# Substitutions in a Nanobody Facing a RelE/ParE Family Toxin

The target is a type II toxin-antitoxin system RelE/ParE family toxin from Gammaproteobacteria, and the binder is a nanobody; residues are numbered sequentially along each chain.

Target sequence: MCAEKTEQQEVDVYMSRRFEKYFDSLTEPEQKEVDEQIELIMDNPEIGEKKKGDLDFLRVHKFRMNNQQYLLAYSWVEQKVKIYLLSMGSHENFYDDQKRHRKADLRLIS

Starting nanobody sequence: QVQLQESGGGLVQPGGSLRLSCAASGSDLSNYVFGWYRQDPGKGRELVALIFSNGGKIYAGSVKGRFTISRDNAKNTVYLEMSSLKPEDTAVYYCNARDSRSIEEGDSFWGQGTQVTVSS

Every structure and every change in binding described here was computed by a model that scores predicted interfaces, and none was measured in a laboratory.

## V33L, F52I and S102A

The first mutant changed three binder residues in the starting design: V33L in CDR1, F52I in CDR2 and S102A in CDR3. It ranked lower than the start, which remained the running best. Neither version was placed reliably on the target, so there are no contacts from which to explain the drop. All three substitutions trimmed or reshaped side chains, and the result cannot be assigned to any one of them.

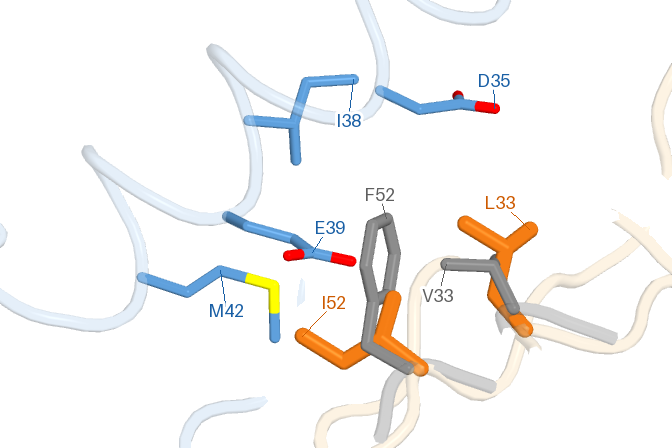
V33L and F52I with target residues D35, I38, E39 and M42; the old side chain is gray, the new one orange and the target blue. Only one of the repeated predictions is pictured each time, with dashes for its possible hydrogen bonds; the discussion ignores those that don't recur across predictions.

## I103K

This mutant carried one substitution in CDR3, I103K, and it ranked higher than the start, becoming the running best. The starting design had offered no trustworthy placement for I103. In the new model, K103 formed salt bridges with the target's E33 and E36. A positive side chain facing two negative ones is a likely reason for the gain, since isoleucine carries no charge to offer them.

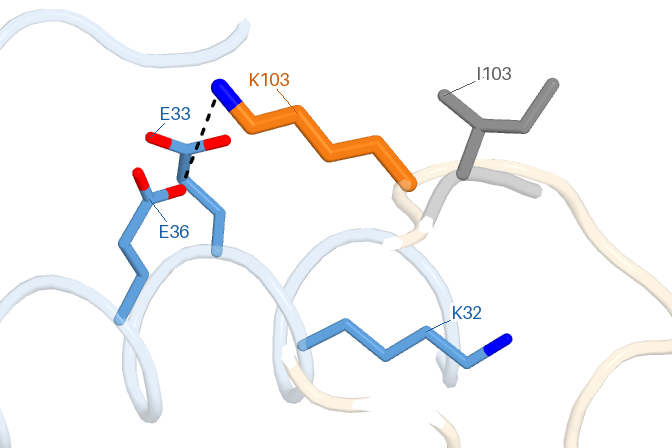
I103K with target residues K32, E33 and E36.

## F52N, S100F and E104Q

Here F52N in CDR2 was combined with S100F and E104Q in CDR3. The mutant was predicted to diminish binding greatly, and the running best stayed in place. In that running best, F52 lay against the target's D35, E39 and M42, S100 made only slight contact with E39, and the backbone of E104 hydrogen-bonded to K32. The mutant had no reliable placement. Losing the large aromatic side chain of F52 may have contributed, but three changes arrived together and none can be singled out.

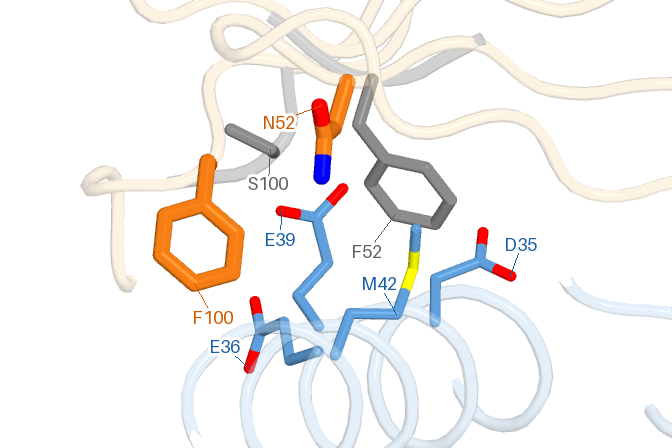
F52N and S100F with target residues D35, E36, E39 and M42.

## N54I

N54I, a lone substitution in CDR2, ranked lower, so N54 was kept. In the running best, N54 hydrogen-bonded to the target's D43. With isoleucine the model no longer settled on a dependable pose. The likely reason is polarity: isoleucine's side chain cannot hydrogen-bond, so it cannot replace what asparagine offered to an acidic residue.

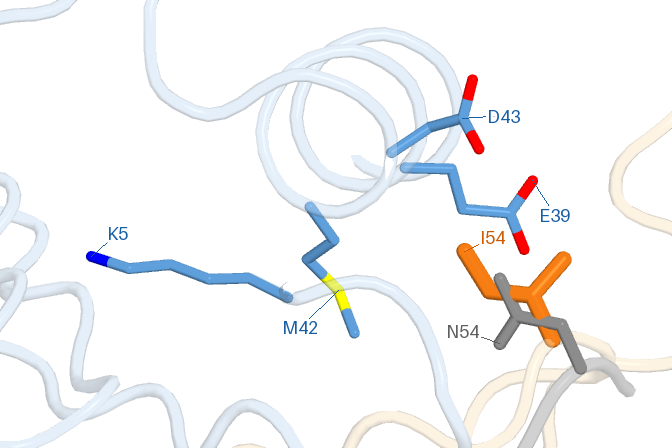
N54I with target residues K5, E39, M42 and D43.

## G55R

The mutant G55R, also in CDR2, ranked about level with the running best and was not carried forward. G55 had only slight contact with the target's E10, and R55 had no more than that, despite bringing a positive charge toward a negative residue. Nearby, the binder's I58 gained contact with M42. The unchanged contact with E10 fits the flat result, suggesting that this position lies at the margin of the interface.

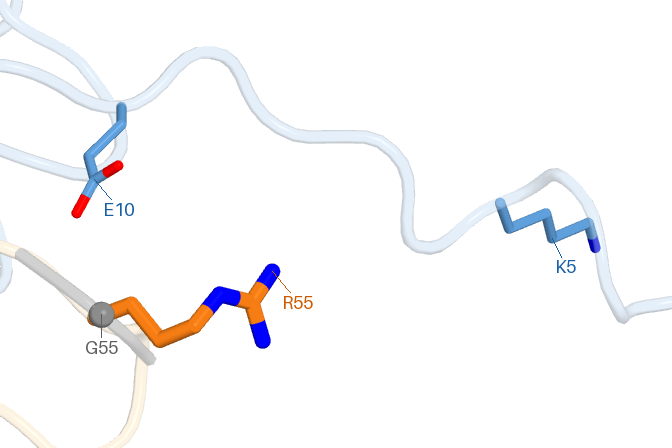
G55R with target residues K5 and E10.

## R98K and E105Y

Two CDR3 substitutions, R98K and E105Y, left the predicted binding essentially unchanged, and the running best was retained. R98 had lain along the target's K32 and formed a salt bridge with D35; K98 kept both contacts. E105 had rested on P29, whereas Y105 had no lasting contact with the target. The backbone hydrogen bond from E104 to K32 also disappeared. Because lysine and arginine are both positively charged, it is reasonable that either could serve opposite D35.

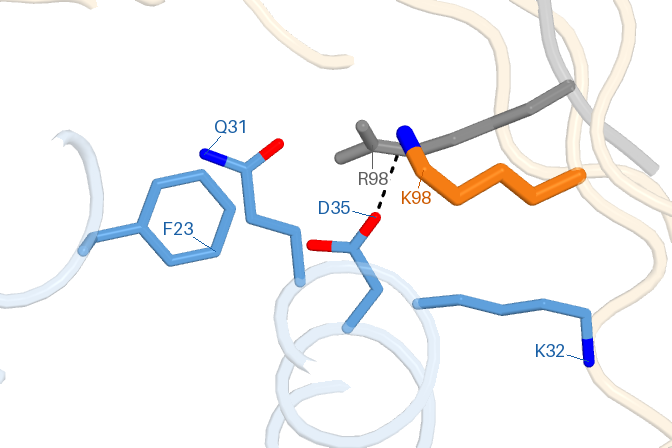
R98K with target residues F23, Q31, K32 and D35.

## V33T, R98K and S108T

This mutant joined V33T in CDR1 to R98K and S108T in CDR3. It was predicted to boost binding and became the running best. T33 touched the target's D35 lightly, where V33 had made no lasting contact. K98 preserved the salt bridge with D35. S108 had hydrogen-bonded to E28 through its side chain; T108 kept that bond, added one from its backbone and rested more fully against E28. K103 also settled against K32. Threonine's extra methyl group may have helped at position 108, though the three substitutions were not separated.

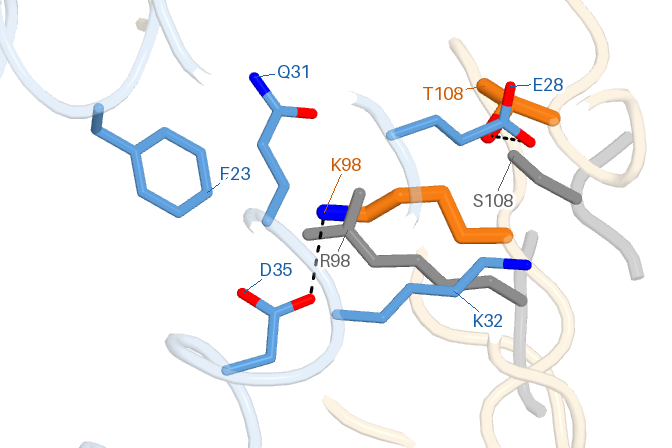
R98K and S108T with target residues F23, E28, Q31, K32 and D35.

## E104Y and T108R

With E104Y and T108R, both in CDR3, the mutant ranked far lower, and the running best held. E104 had been hydrogen-bonding to the target's K32 through its backbone, while T108 had its several contacts with E28. Neither new residue could be placed with confidence. Arginine is opposite in charge to E28, so simple charge matching would not have foreseen this result. The contacts do not show which substitution did the harm.

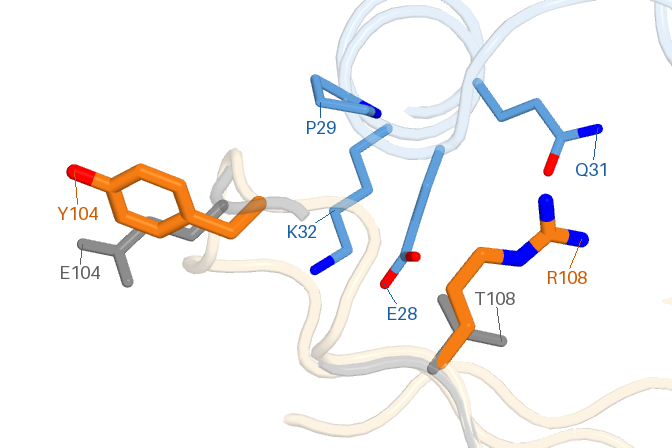
T108R and E104Y, laid onto the earlier design's pose, with target residues E28, P29, Q31 and K32.

## K98V, D107Q and T108A

Three CDR3 residues changed at once in this mutant: K98V, D107Q and T108A. It was predicted to diminish binding severely and was set aside. The running best had used K98 for a salt bridge with the target's D35, the backbone of D107 for a hydrogen bond to E28, and T108 for further contact with E28. No dependable pose remained. Valine has no charge with which to answer D35, a plausible part of the loss, but the other two changes may have shared in it.

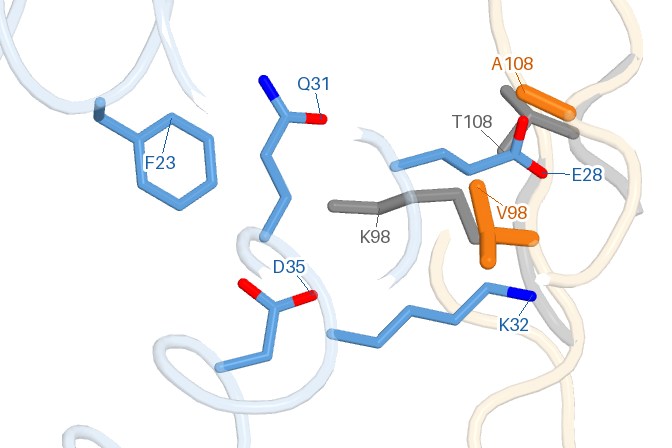
K98V and T108A, laid onto the earlier design's pose, with target residues F23, E28, Q31, K32 and D35.

## G55A and E105G

G55A in CDR2 and E105G in CDR3 together produced a mutant ranking about the same as the running best, which was kept. A55 made faint contact with the target's E7 and E10, and G105 held only a light touch on P29 and K32 where E105 had rested against P29. Elsewhere, S53 gained a hydrogen bond to E39 and N54 one to D43, while Y59 lost its contact with Y14 and a backbone hydrogen bond with V13. These gains and losses may have offset one another.

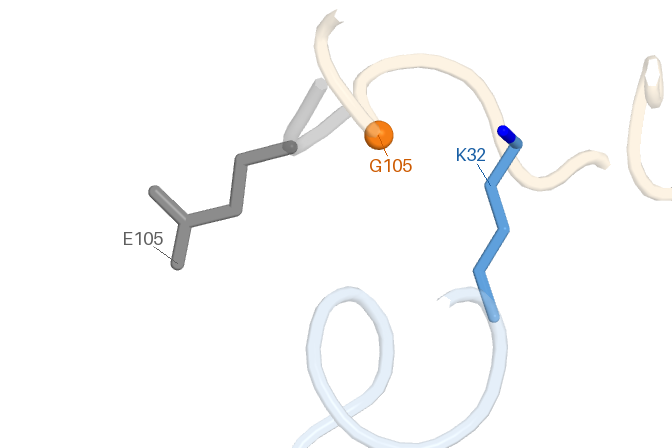
E105G, with the old binder laid onto the new pose, and target residue K32.

## G56L and Y59F

In CDR2, G56L and Y59F were introduced together, and the mutant ranked far lower than the running best, which stayed. G56 had only brushed the target's M42. Y59 had done more: its backbone paired with V13 and M15, and its side chain lay against Y14. The mutant lost any reliable pose. Phenylalanine keeps the aromatic ring, and no contact recorded for Y59 depended on its hydroxyl, so the contacts do not explain the fall. The added bulk of L56 is another possible culprit.

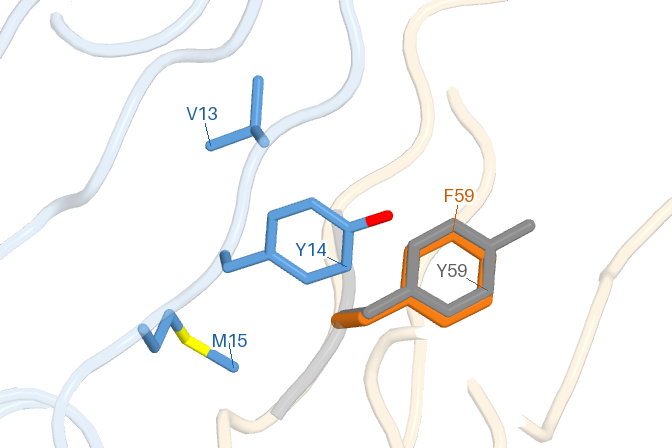
Y59F, laid onto the earlier design's pose, with target residues V13, Y14 and M15.

## K57M and D107G

This mutant paired K57M in CDR2 with D107G in CDR3. It ranked higher and became the running best. K57 had grazed the target's V11, V13 and M42; M57 still grazed V13 and M42. The backbone of D107 had hydrogen-bonded to E28, whereas G107 touched it only slightly. The contacts therefore did not grow. One possible reason for the gain is that D107G removed a negative charge beside the negative E28, but the two substitutions were not tested apart.

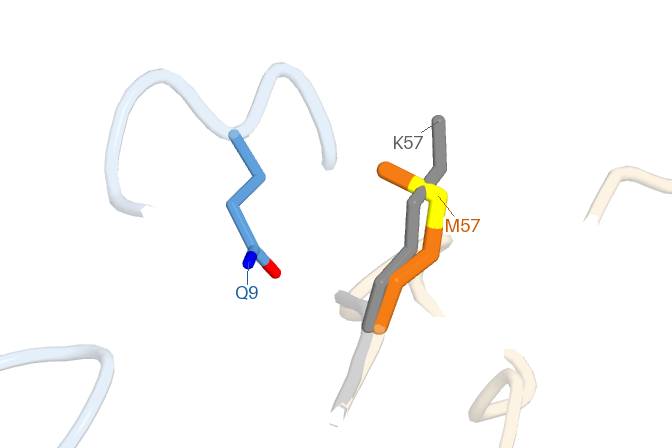
K57M with target residue Q9.

## T33S and S102N

T33S in CDR1 and S102N in CDR3 gave a mutant that ranked far lower, leaving the running best unchanged. S33 lost the light contact that T33 had made with the target's D35. N102 kept the backbone hydrogen bond to K32 that S102 had made. Such small differences do not account for so large a drop, and the pair cannot be untangled.

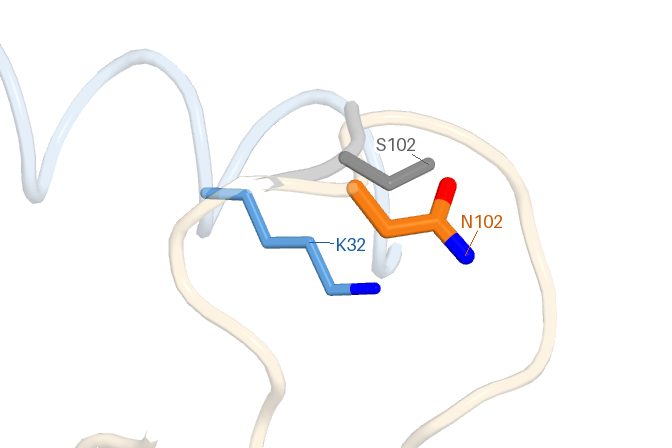
S102N with target residue K32.

## Y59D, E104D and T108D

Aspartate entered at three positions: Y59D in CDR2, and E104D and T108D in CDR3. The mutant was predicted to diminish binding greatly and was not adopted. The running best had Y59 against the target's Y14 and paired by backbone with V13 and M15, E104 bonded through its backbone to K32, and T108 against E28. None of these contacts survived in a dependable pose. D108 would bring a negative charge to negative E28, a likely handicap, though not necessarily the only one.

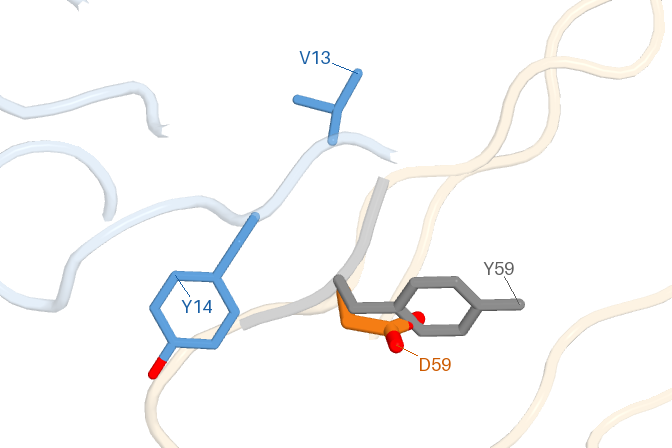
Y59D with target residues V13 and Y14.

## I58W

A single CDR2 substitution, I58W, sent the mutant far down the ranking, so I58 remained. This isoleucine had nestled against the target's V13, M15 and I38, a nonpolar group. Tryptophan is also largely nonpolar, but much larger, and the model found no reliable placement for it. Size is thus the likelier problem.

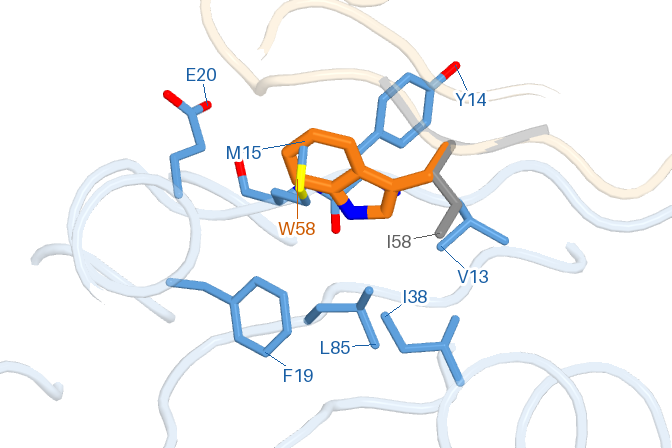
I58W, laid onto the earlier design's pose, with target residues V13, Y14, M15, F19, E20, I38 and L85.

## G56T and Y59F

Y59F returned, this time alongside G56T. The mutant again ranked far lower, and the running best was kept. As before, G56 had scarcely met the target's M42, while Y59 had bonded through its backbone with V13 and M15 and lain against Y14. No dependable pose remained. Y59F was common to both poor mutants, but G56 was altered each time too, so neither position can be blamed alone.

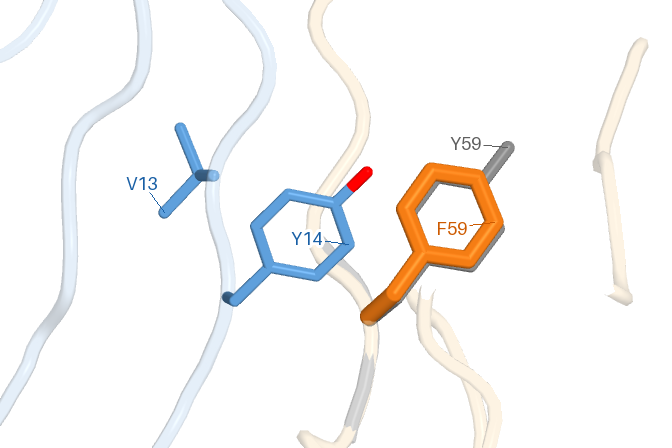
Y59F with target residues V13 and Y14.

## S102D

S102D, alone in CDR3, ranked lower, and S102 was retained. Both residues made the same backbone hydrogen bond to the target's K32. A negative side chain might have been expected to suit positive K32, yet no such benefit appeared. The contacts leave the decline unexplained.

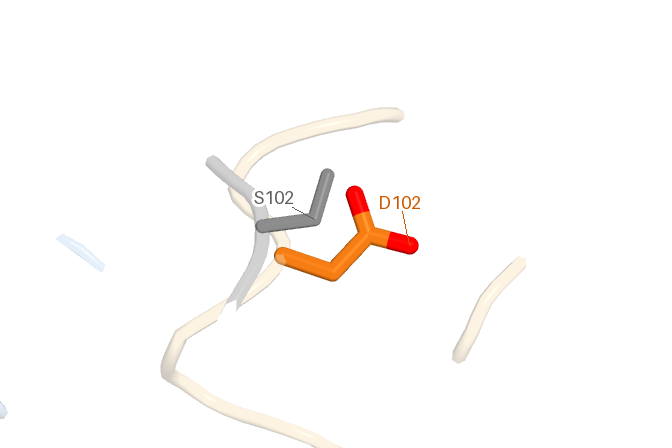
S102D, with no target residue close enough to be drawn.

## F52G

F52G, a lone CDR2 substitution, was predicted to diminish binding greatly, and the running best kept F52. That phenylalanine had covered the target's D35, I38, E39 and M42. Glycine has no side chain to do so, and the confident pose vanished. The lost aromatic bulk is the likely reason.

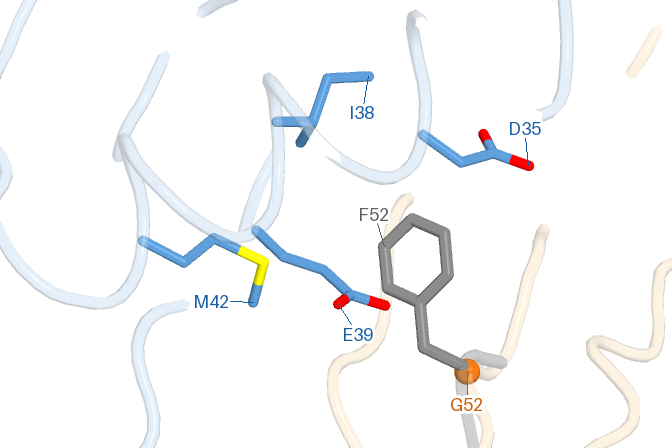
F52G with target residues D35, I38, E39 and M42.

## The final design

The overall best was the mutant made with K57M and D107G, which also carried I103K, V33T, R98K and S108T. It ranked far higher than the start, with a confidently predicted interface.

Final nanobody sequence: QVQLQESGGGLVQPGGSLRLSCAASGSDLSNYTFGWYRQDPGKGRELVALIFSNGGMIYAGSVKGRFTISRDNAKNTVYLEMSSLKPEDTAVYYCNAKDSRSKEEGGTFWGQGTQVTVSS

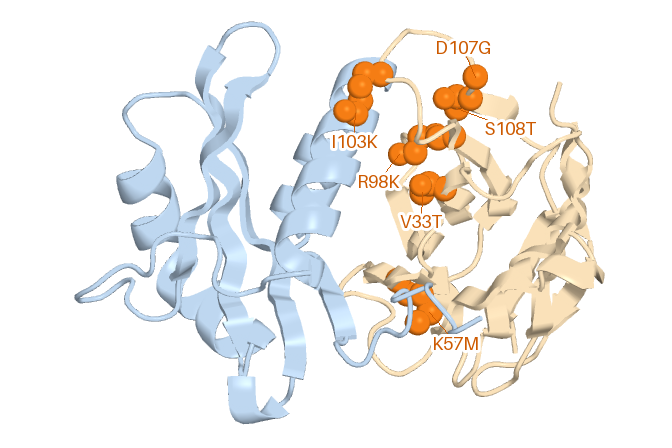
The whole final complex, with the target pale blue, the binder pale orange and the side chains that differ from the start as orange spheres.

## What this target wants from a binder

The predictions favor a nonpolar CDR2 center flanked by positive charge in CDR3. At position 52, a large aromatic side chain is favored to cover the target's I38 and M42; removing it alone was costly. Position 58 favors a medium-sized nonpolar residue against V13, M15 and I38, and tryptophan appears too large. Position 54 favors a polar side chain able to hydrogen-bond with the acidic residues nearby; in the final model, N54 reached E39.

In CDR3, lysine at 103 has the clearest support, meeting E33 and E36. Position 98 favors a positive residue opposite D35, with lysine and arginine both acceptable. Threonine at 108 suits E28, while arginine, alanine and aspartate there all appeared in much poorer mutants, always with other changes. Serine is the safer choice at 102, although the contacts do not say why.

Tyrosine at 59 and glutamate at 104 are best left alone, with the caution that their replacements were never tested singly. Positions 55 and 105 look more forgiving. The predictions advise against placing new negative charge near E28, losing positive charge near D35, or overfilling the nonpolar pocket around I58.